Design review of a minibinder against a bacterial glutathione S-transferase

The target is a glutathione S-transferase from Pseudomonadota, and the sequence used may be a single domain of it. Enzymes of this family typically attach glutathione to reactive compounds.

Target sequence: MARIGAPPAARDDVVHAVHERIAFCWAHMDSRLSPGSYLLGDALTVLDLYVTVVSRFGPWRARFCEVAPRMAPVVRRVDNEPRLQAFWRERFALE

Starting binder, 64 residues: MFDEEDFIELFEAFEEAKEKGDVTILKKPLSRQVDKNTKDEEEKKELKEFFDELADLIKELFFS

Co-folded model of the target and the binder:
Amino acid sequence: MARIGAPPAARDDVVHAVHERIAFCWAHMDSRLSPGSYLLGDALTVLDLYVTVVSRFGPWRARFCEVAPRMAPVVRRVDNEPRLQAFWRERFALE
Amino acid sequence: MFDEEDFIELFEAFEEAKEKGDVTILKKPLSRQVDKNTKDEEEKKELKEFFDELADLIKELFFS
């Protein structure tokens, strides 16, 4: 699926290296937390929102879920939280 | 449980960080949220360290 024109290849290498450092940070955090339904237990907090948003930036969500298996169900739960759906659409265009 | 004011504050800080290209401005709001939502002193310390390191790495992603 090539695009017309050549993309800048050097930027991709730098972004990939930074993404892997972030993935390592997520994996370390995941190993130290004991989440319940949410990161800090059974109550939804702003920290759950932050992690849910930021895990989409780097690494991509799929990589995050591979390296952070304890946090993965939390971010999926927050993605689908009915109370937050209008908020997601208004602020971040998530669907 | 759901505190809309805290969520609005975080999103406003996040928008400012994007506008200025500096995600490290999120460190203080996140530190306040860790203090507010965590009672265990060791967990507070670990979470603050994680979020501080994460903010530095995300800043590097934007400016690399």

The site is mostly helical. One stretch of the target, V14 to R32, lay against the binder's helix 3. A second, V46 to V54, met all three binder helices, and a third, R83 to F92, faced helix 1. Nearby loops contribute target residues such as L44, T45, F57 and W60. Much of this surface is nonpolar, interspersed with arginines.

All structures and outcomes here were computed, with effects on binding inferred from models of the complex and nothing measured. Each variant was made from the best design so far and compared with it, and every substitution is in the binder.

1. F14G lowered predicted affinity. In helix 1, F14 had rested against the target's V53 and F92, and with glycine there the complex could not be modelled with confidence. Glycine offers no side chain to cover those nonpolar residues and also tends to destabilize helices, so either effect could be responsible. The starting design was retained.

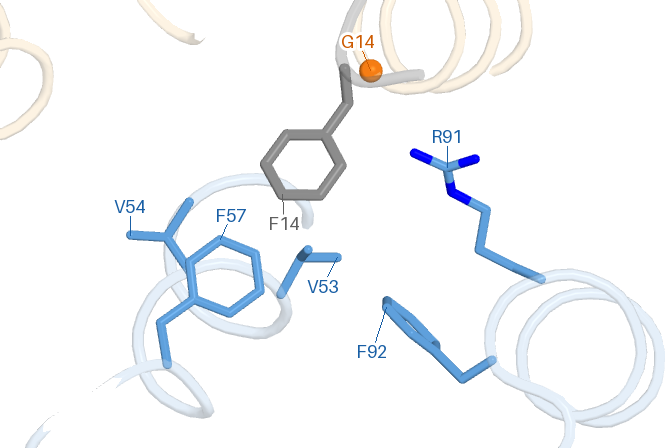
F14G beside target V53, V54, F57, R91 and F92, with the old side chain in gray, the new one in orange and the target's residues in blue. Throughout, dashed lines are the polar contacts of just the one model drawn; the description keeps to bonds found in a majority of the models.

2. With E43D and L57F together, both in helix 3, predicted affinity fell. E43 had only grazed target L40, whereas L57 had lain against target R21 and I22. No reliable arrangement emerged for the variant. A rigid phenyl ring may fit poorly where leucine sat, but aspartate is also a weaker helix former than glutamate, and the two effects were not separated.

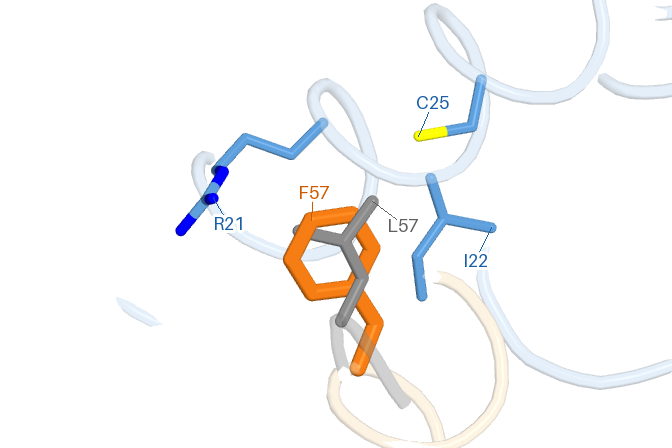
L57F with target R21, I22 and C25.

3. Pairing F7L with E60W also reduced predicted affinity. F7, in helix 1, had filled a broad patch formed by target L44, T45, V46, L49 and L84. E60, near the end of helix 3, had touched target V18 and formed a salt bridge with R21. The variant's placement was uncertain. Leucine would probably cover less of the patch, and tryptophan brings bulk without charge, but neither substitution can be blamed individually.

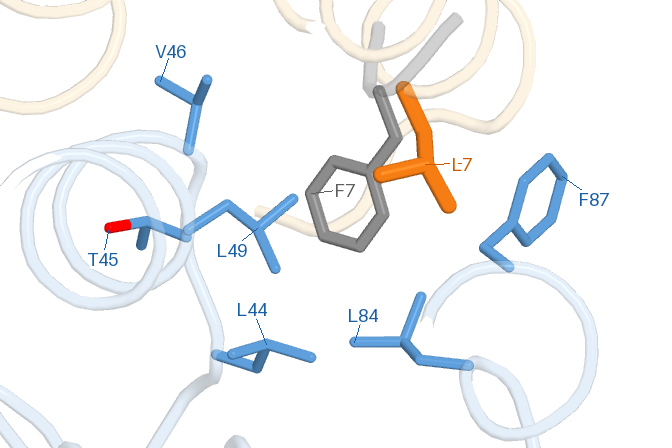
F7L among target L44, T45, V46, L49, L84 and F87.

4. E60K on its own made predicted affinity fall. It put a positive side chain where glutamate had paired with the target's R21, and the model no longer settled on a dependable pose. Repulsion between lysine and arginine is a plausible cause. A charge reversal does more than remove a salt bridge, so this did not show that the bridge itself was needed.

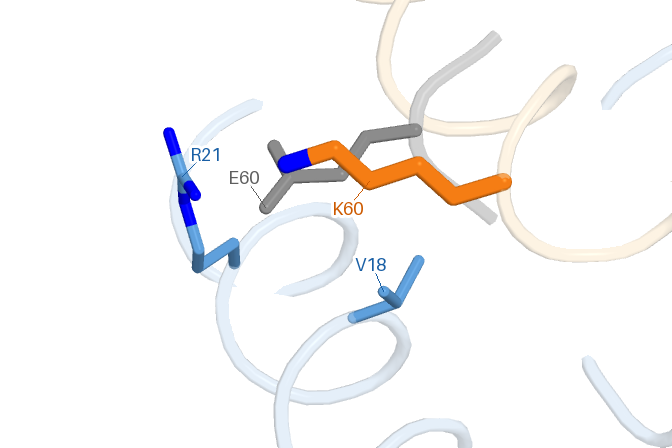
E60K next to target V18 and R21.

5. Predicted affinity dropped when E15M was combined with E60R. E15, in helix 1, had been only marginally in contact with target R91, while E60 had held its bridge to R21. The variant could not be placed confidently. The result agreed with E60K in suggesting that positive charge is unwelcome beside R21, although removing the acid near R91 may have contributed.

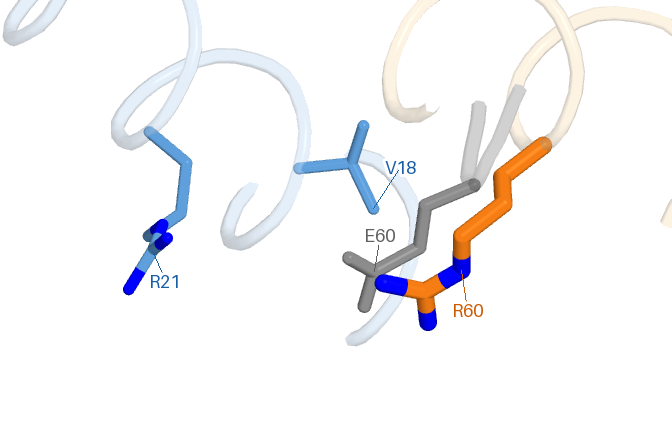
E60R next to target V18 and R21.

6. L61W raised predicted affinity. At the end of helix 3, leucine had touched target V15, V18 and H19. Tryptophan stayed against H19, added a hydrogen bond to it, and reached the target loop of F57, G58 and W60. The indole ring probably suits this spot because it combines a wide nonpolar face with a hydrogen bond donor. This variant became the best design so far, and W61 was carried forward.

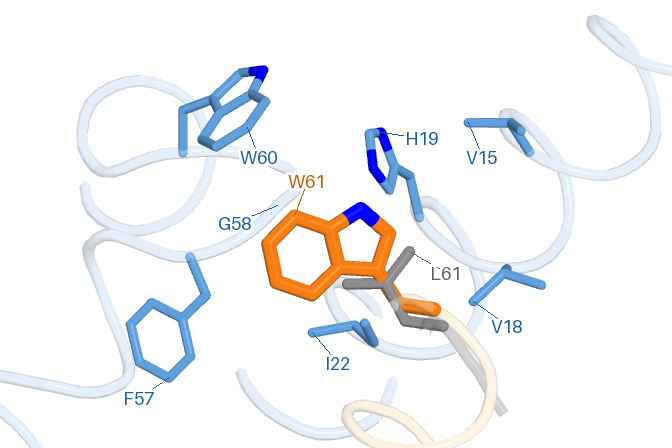
L61W with target V15, V18, H19, I22, F57, G58 and W60.

7. L54V sent predicted affinity down sharply. From the middle of helix 3, L54 had nestled against target C25, W26 and V54, and the valine variant had no trustworthy pose. Valine is shorter and branches right next to the backbone, which makes it less favorable in a helix. Shape therefore seemed to matter here, beyond simply being nonpolar.

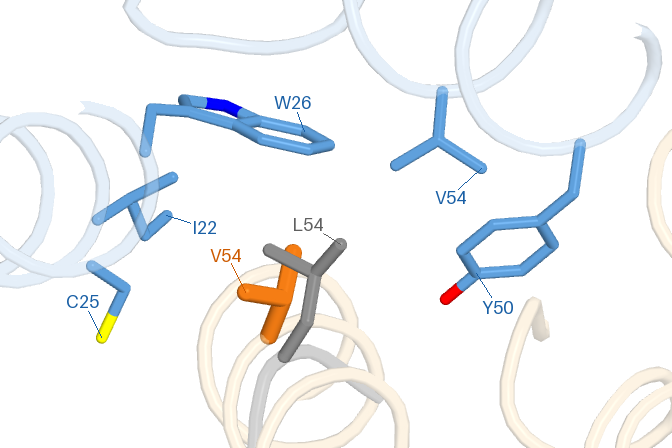
L54V among target I22, C25, W26, Y50 and V54.

8. A large fall in predicted affinity followed E43Q with F51L. E43 had been peripheral, just brushing target L33 and L40. F51, also in helix 3, had been embedded among target M29, L47, Y50 and V51. The modelled complex became unreliable. Shrinking such a well surrounded aromatic residue is the likelier cause, though F51L was never tried alone.

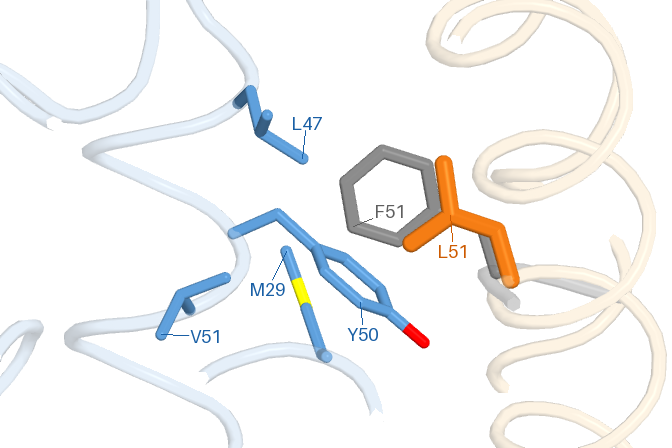
F51L among target M29, L47, Y50 and V51.

9. Q33L cut predicted affinity steeply. Q33, in helix 2, had leaned on target V46, and the variant could not be positioned with any certainty. Leucine would seem a natural partner for valine, so the contact does not explain the loss. Glutamine's unbranched shape or polar tip may matter to the binder's own structure.

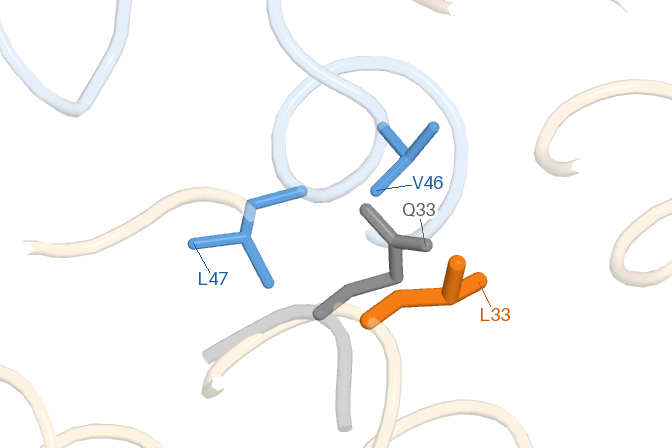
Q33L beside target V46 and L47.

10. With W61E, predicted affinity fell a long way. Tryptophan had supplied the hydrogen bond to target H19 and the packing against F57, G58 and W60, whereas glutamate yielded no convincing complex. A smaller, charged side chain is probably a poor match for this largely aromatic surface. Leucine had been tolerated and tryptophan preferred, which points to a need for nonpolar bulk.

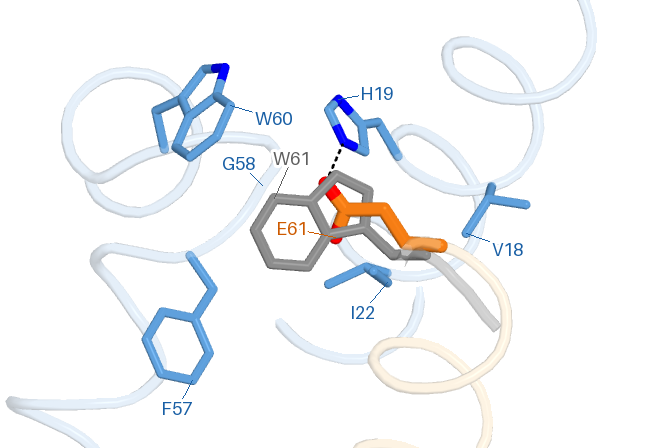
W61E with target V18, H19, I22, F57, G58 and W60.

11. Predicted affinity rose with E12D. The glutamate in helix 1 had made no consistent contact with the target, but aspartate formed a salt bridge with target R91. Since the charge was unchanged, the benefit probably came from geometry, with the shorter, less flexible side chain holding its carboxylate where the arginine could meet it. D12 joined W61 in the best design so far.

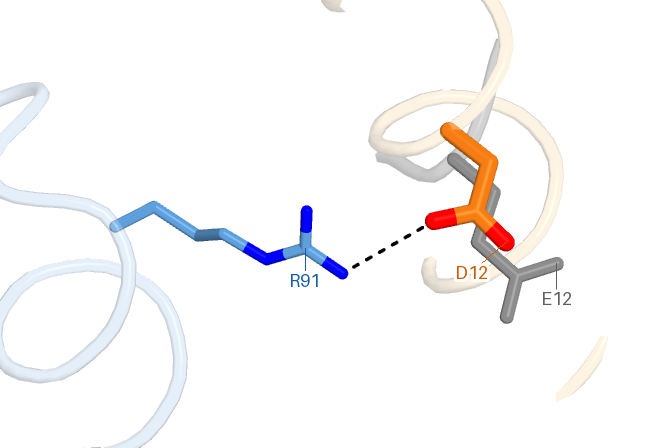
E12D and target R91.

12. M1F lowered predicted affinity substantially. The binder's first residue had only skimmed target A43 and L44, and phenylalanine settled against L44. Elsewhere, binder W61 gained packing against target H19, while binder F2 lost its contact with target R83. The new ring may have disturbed its neighbor, but these shifts hardly account for so large a fall. An added contact was no guarantee of a better prediction.

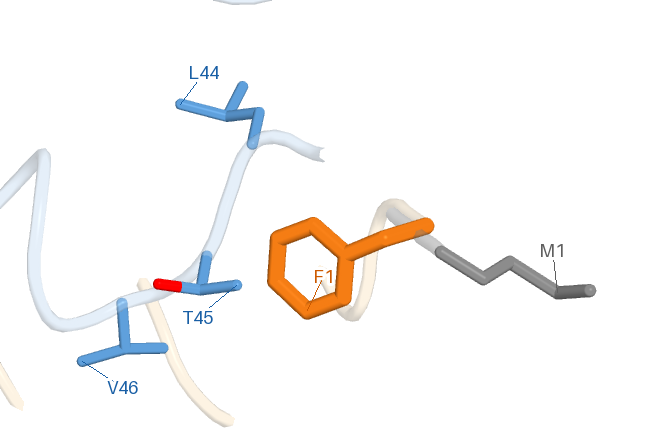
M1F near target L44, T45 and V46.

13. For I8F, the fall in predicted affinity was large. I8, in helix 1, had sat against target F87, and the variant lacked a credible pose. Aromatic rings often pair well, but this one may have been too bulky for a space near binder F7 and F11, which already occupied that part of the target.

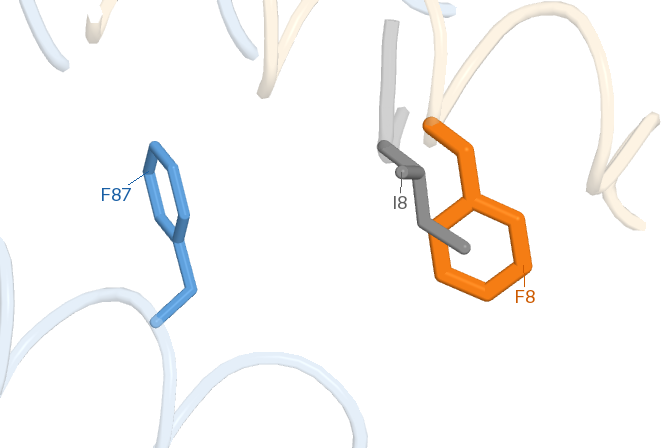
I8F and target F87.

14. L26I together with L47F brought predicted affinity far down. Binder L26, in helix 2, had contacted target Y50, and binder L47, in helix 3, had lain at the fringe of target M29, L33 and L40. The prediction left the binder's position unresolved. Altered branching at 26 or extra bulk at 47 could have upset the interface or the packing between the binder's helices, and the pair cannot be disentangled.

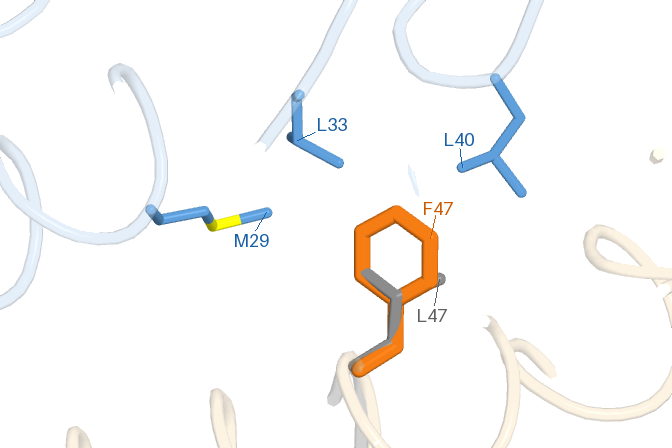
L47F with target M29, L33 and L40, the variant laid onto the earlier design's pose.

15. E60I left predicted affinity essentially unchanged. Isoleucine kept the contact with target V18 but gave up the salt bridge to R21. Elsewhere, binder T38 picked up target L40, while binder D6 and E53 lost touch with target V46 and C25, respectively. The bridge thus appeared dispensable in this design, suggesting that the earlier lysine and arginine variants had suffered more from added positive charge. The substitution was not carried forward.

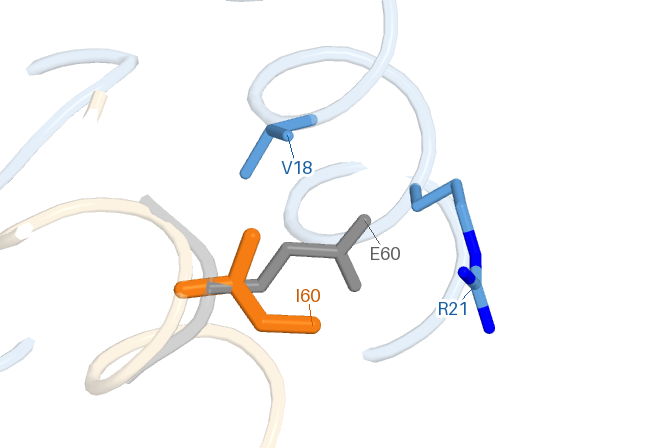
E60I next to target V18 and R21.

16. E15D combined with A55T made predicted affinity rise. Where E15 had scarcely reached target R91, aspartate formed a salt bridge, echoing the change at position 12. In helix 3, A55 had had no stable target contact, and threonine hydrogen bonded to target Y50. Binder D6 lost its contact with target V46, and binder L26 its contact with Y50. Either new polar interaction, or both, could explain the gain, and both substitutions entered the best design so far.

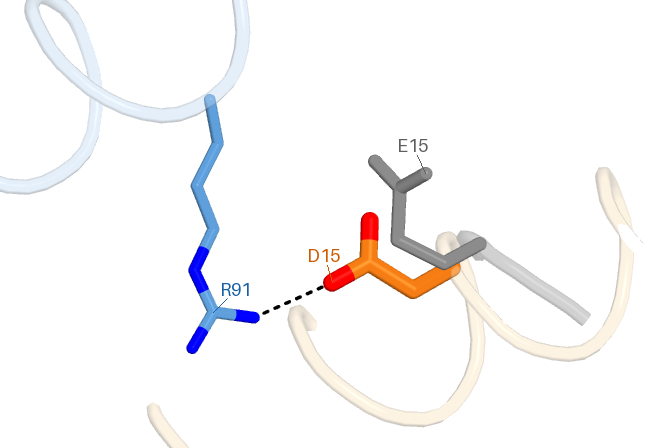
E15D and target R91.

17. When I8Q was paired with L54I, predicted affinity fell. Glutamine at 8 did not maintain the contact that isoleucine had made with target F87. Isoleucine at 54 kept leucine's contacts with target C25 and W26 and added I22. Losing the nonpolar contact at 8 may have been the cost, but isoleucine also shares the branching of valine, which had fared badly at 54. Neither substitution was kept.

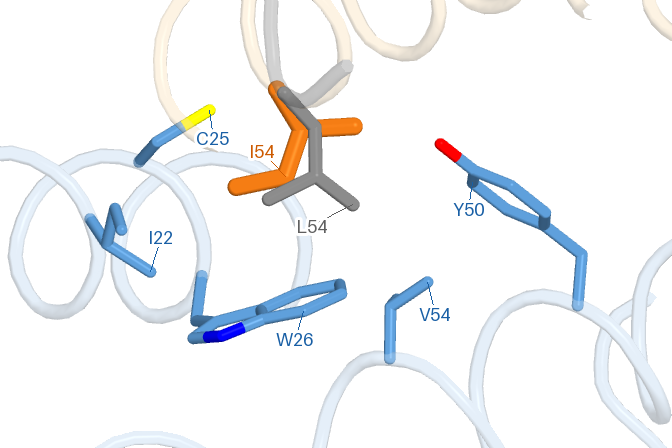
L54I among target I22, C25, W26, Y50 and V54.

The best design overall was variant 16, which carried E12D, E15D, A55T and L61W. Its predicted affinity was far above that of the starting design, and its interface was modelled with confidence.

Final binder sequence: MFDEEDFIELFDAFDEAKEKGDVTILKKPLSRQVDKNTKDEEEKKELKEFFDELTDLIKEWFFS

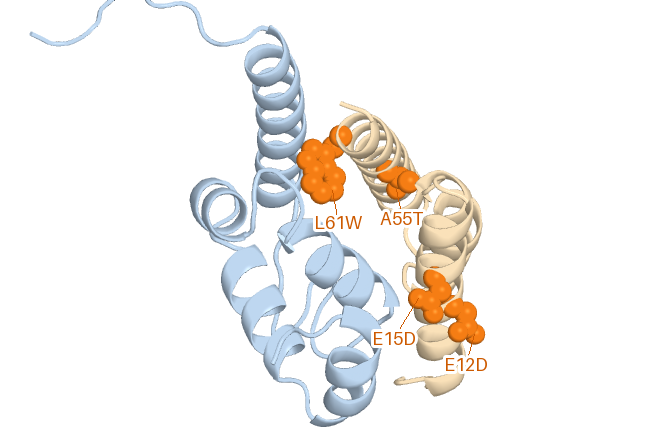
The whole final complex, with the target in pale blue, the binder in pale orange and the side chains that differ from the start as orange spheres.

For this target, the predictions favor a broad nonpolar interface with well placed polar partners. In binder helix 1, F7, F11 and F14 covered the surface running from target L44 through V54 and across to L84, F87, W88 and F92, with I8 against F87. In helix 3, binder F50, F51, L54 and L57 covered target I22, C25, W26, M29 and the area around Y50. Of these binder positions, single substitutions supported isoleucine at 8, phenylalanine at 14 and leucine at 54. The case for F7, F51 and L57 rested on contacts and paired substitutions, and that for F11 and F50 on contacts alone.

The models also favor tryptophan at binder position 61, facing target H19 and the F57 to W60 loop, and aspartate at 12, facing R91. Aspartate at 15 and threonine at 55, directed at target R91 and Y50, were supported as a pair. Glutamine was preferred to leucine at 33, and position 60 accepted glutamate or isoleucine.

The predictions argue against positive charge beside target R21, glutamate at binder position 61, smaller side chains at 14 or 54, and phenylalanine at 1 or 8. Extra nonpolar bulk improved predicted affinity only at 61, where it reached a new surface and added a hydrogen bond.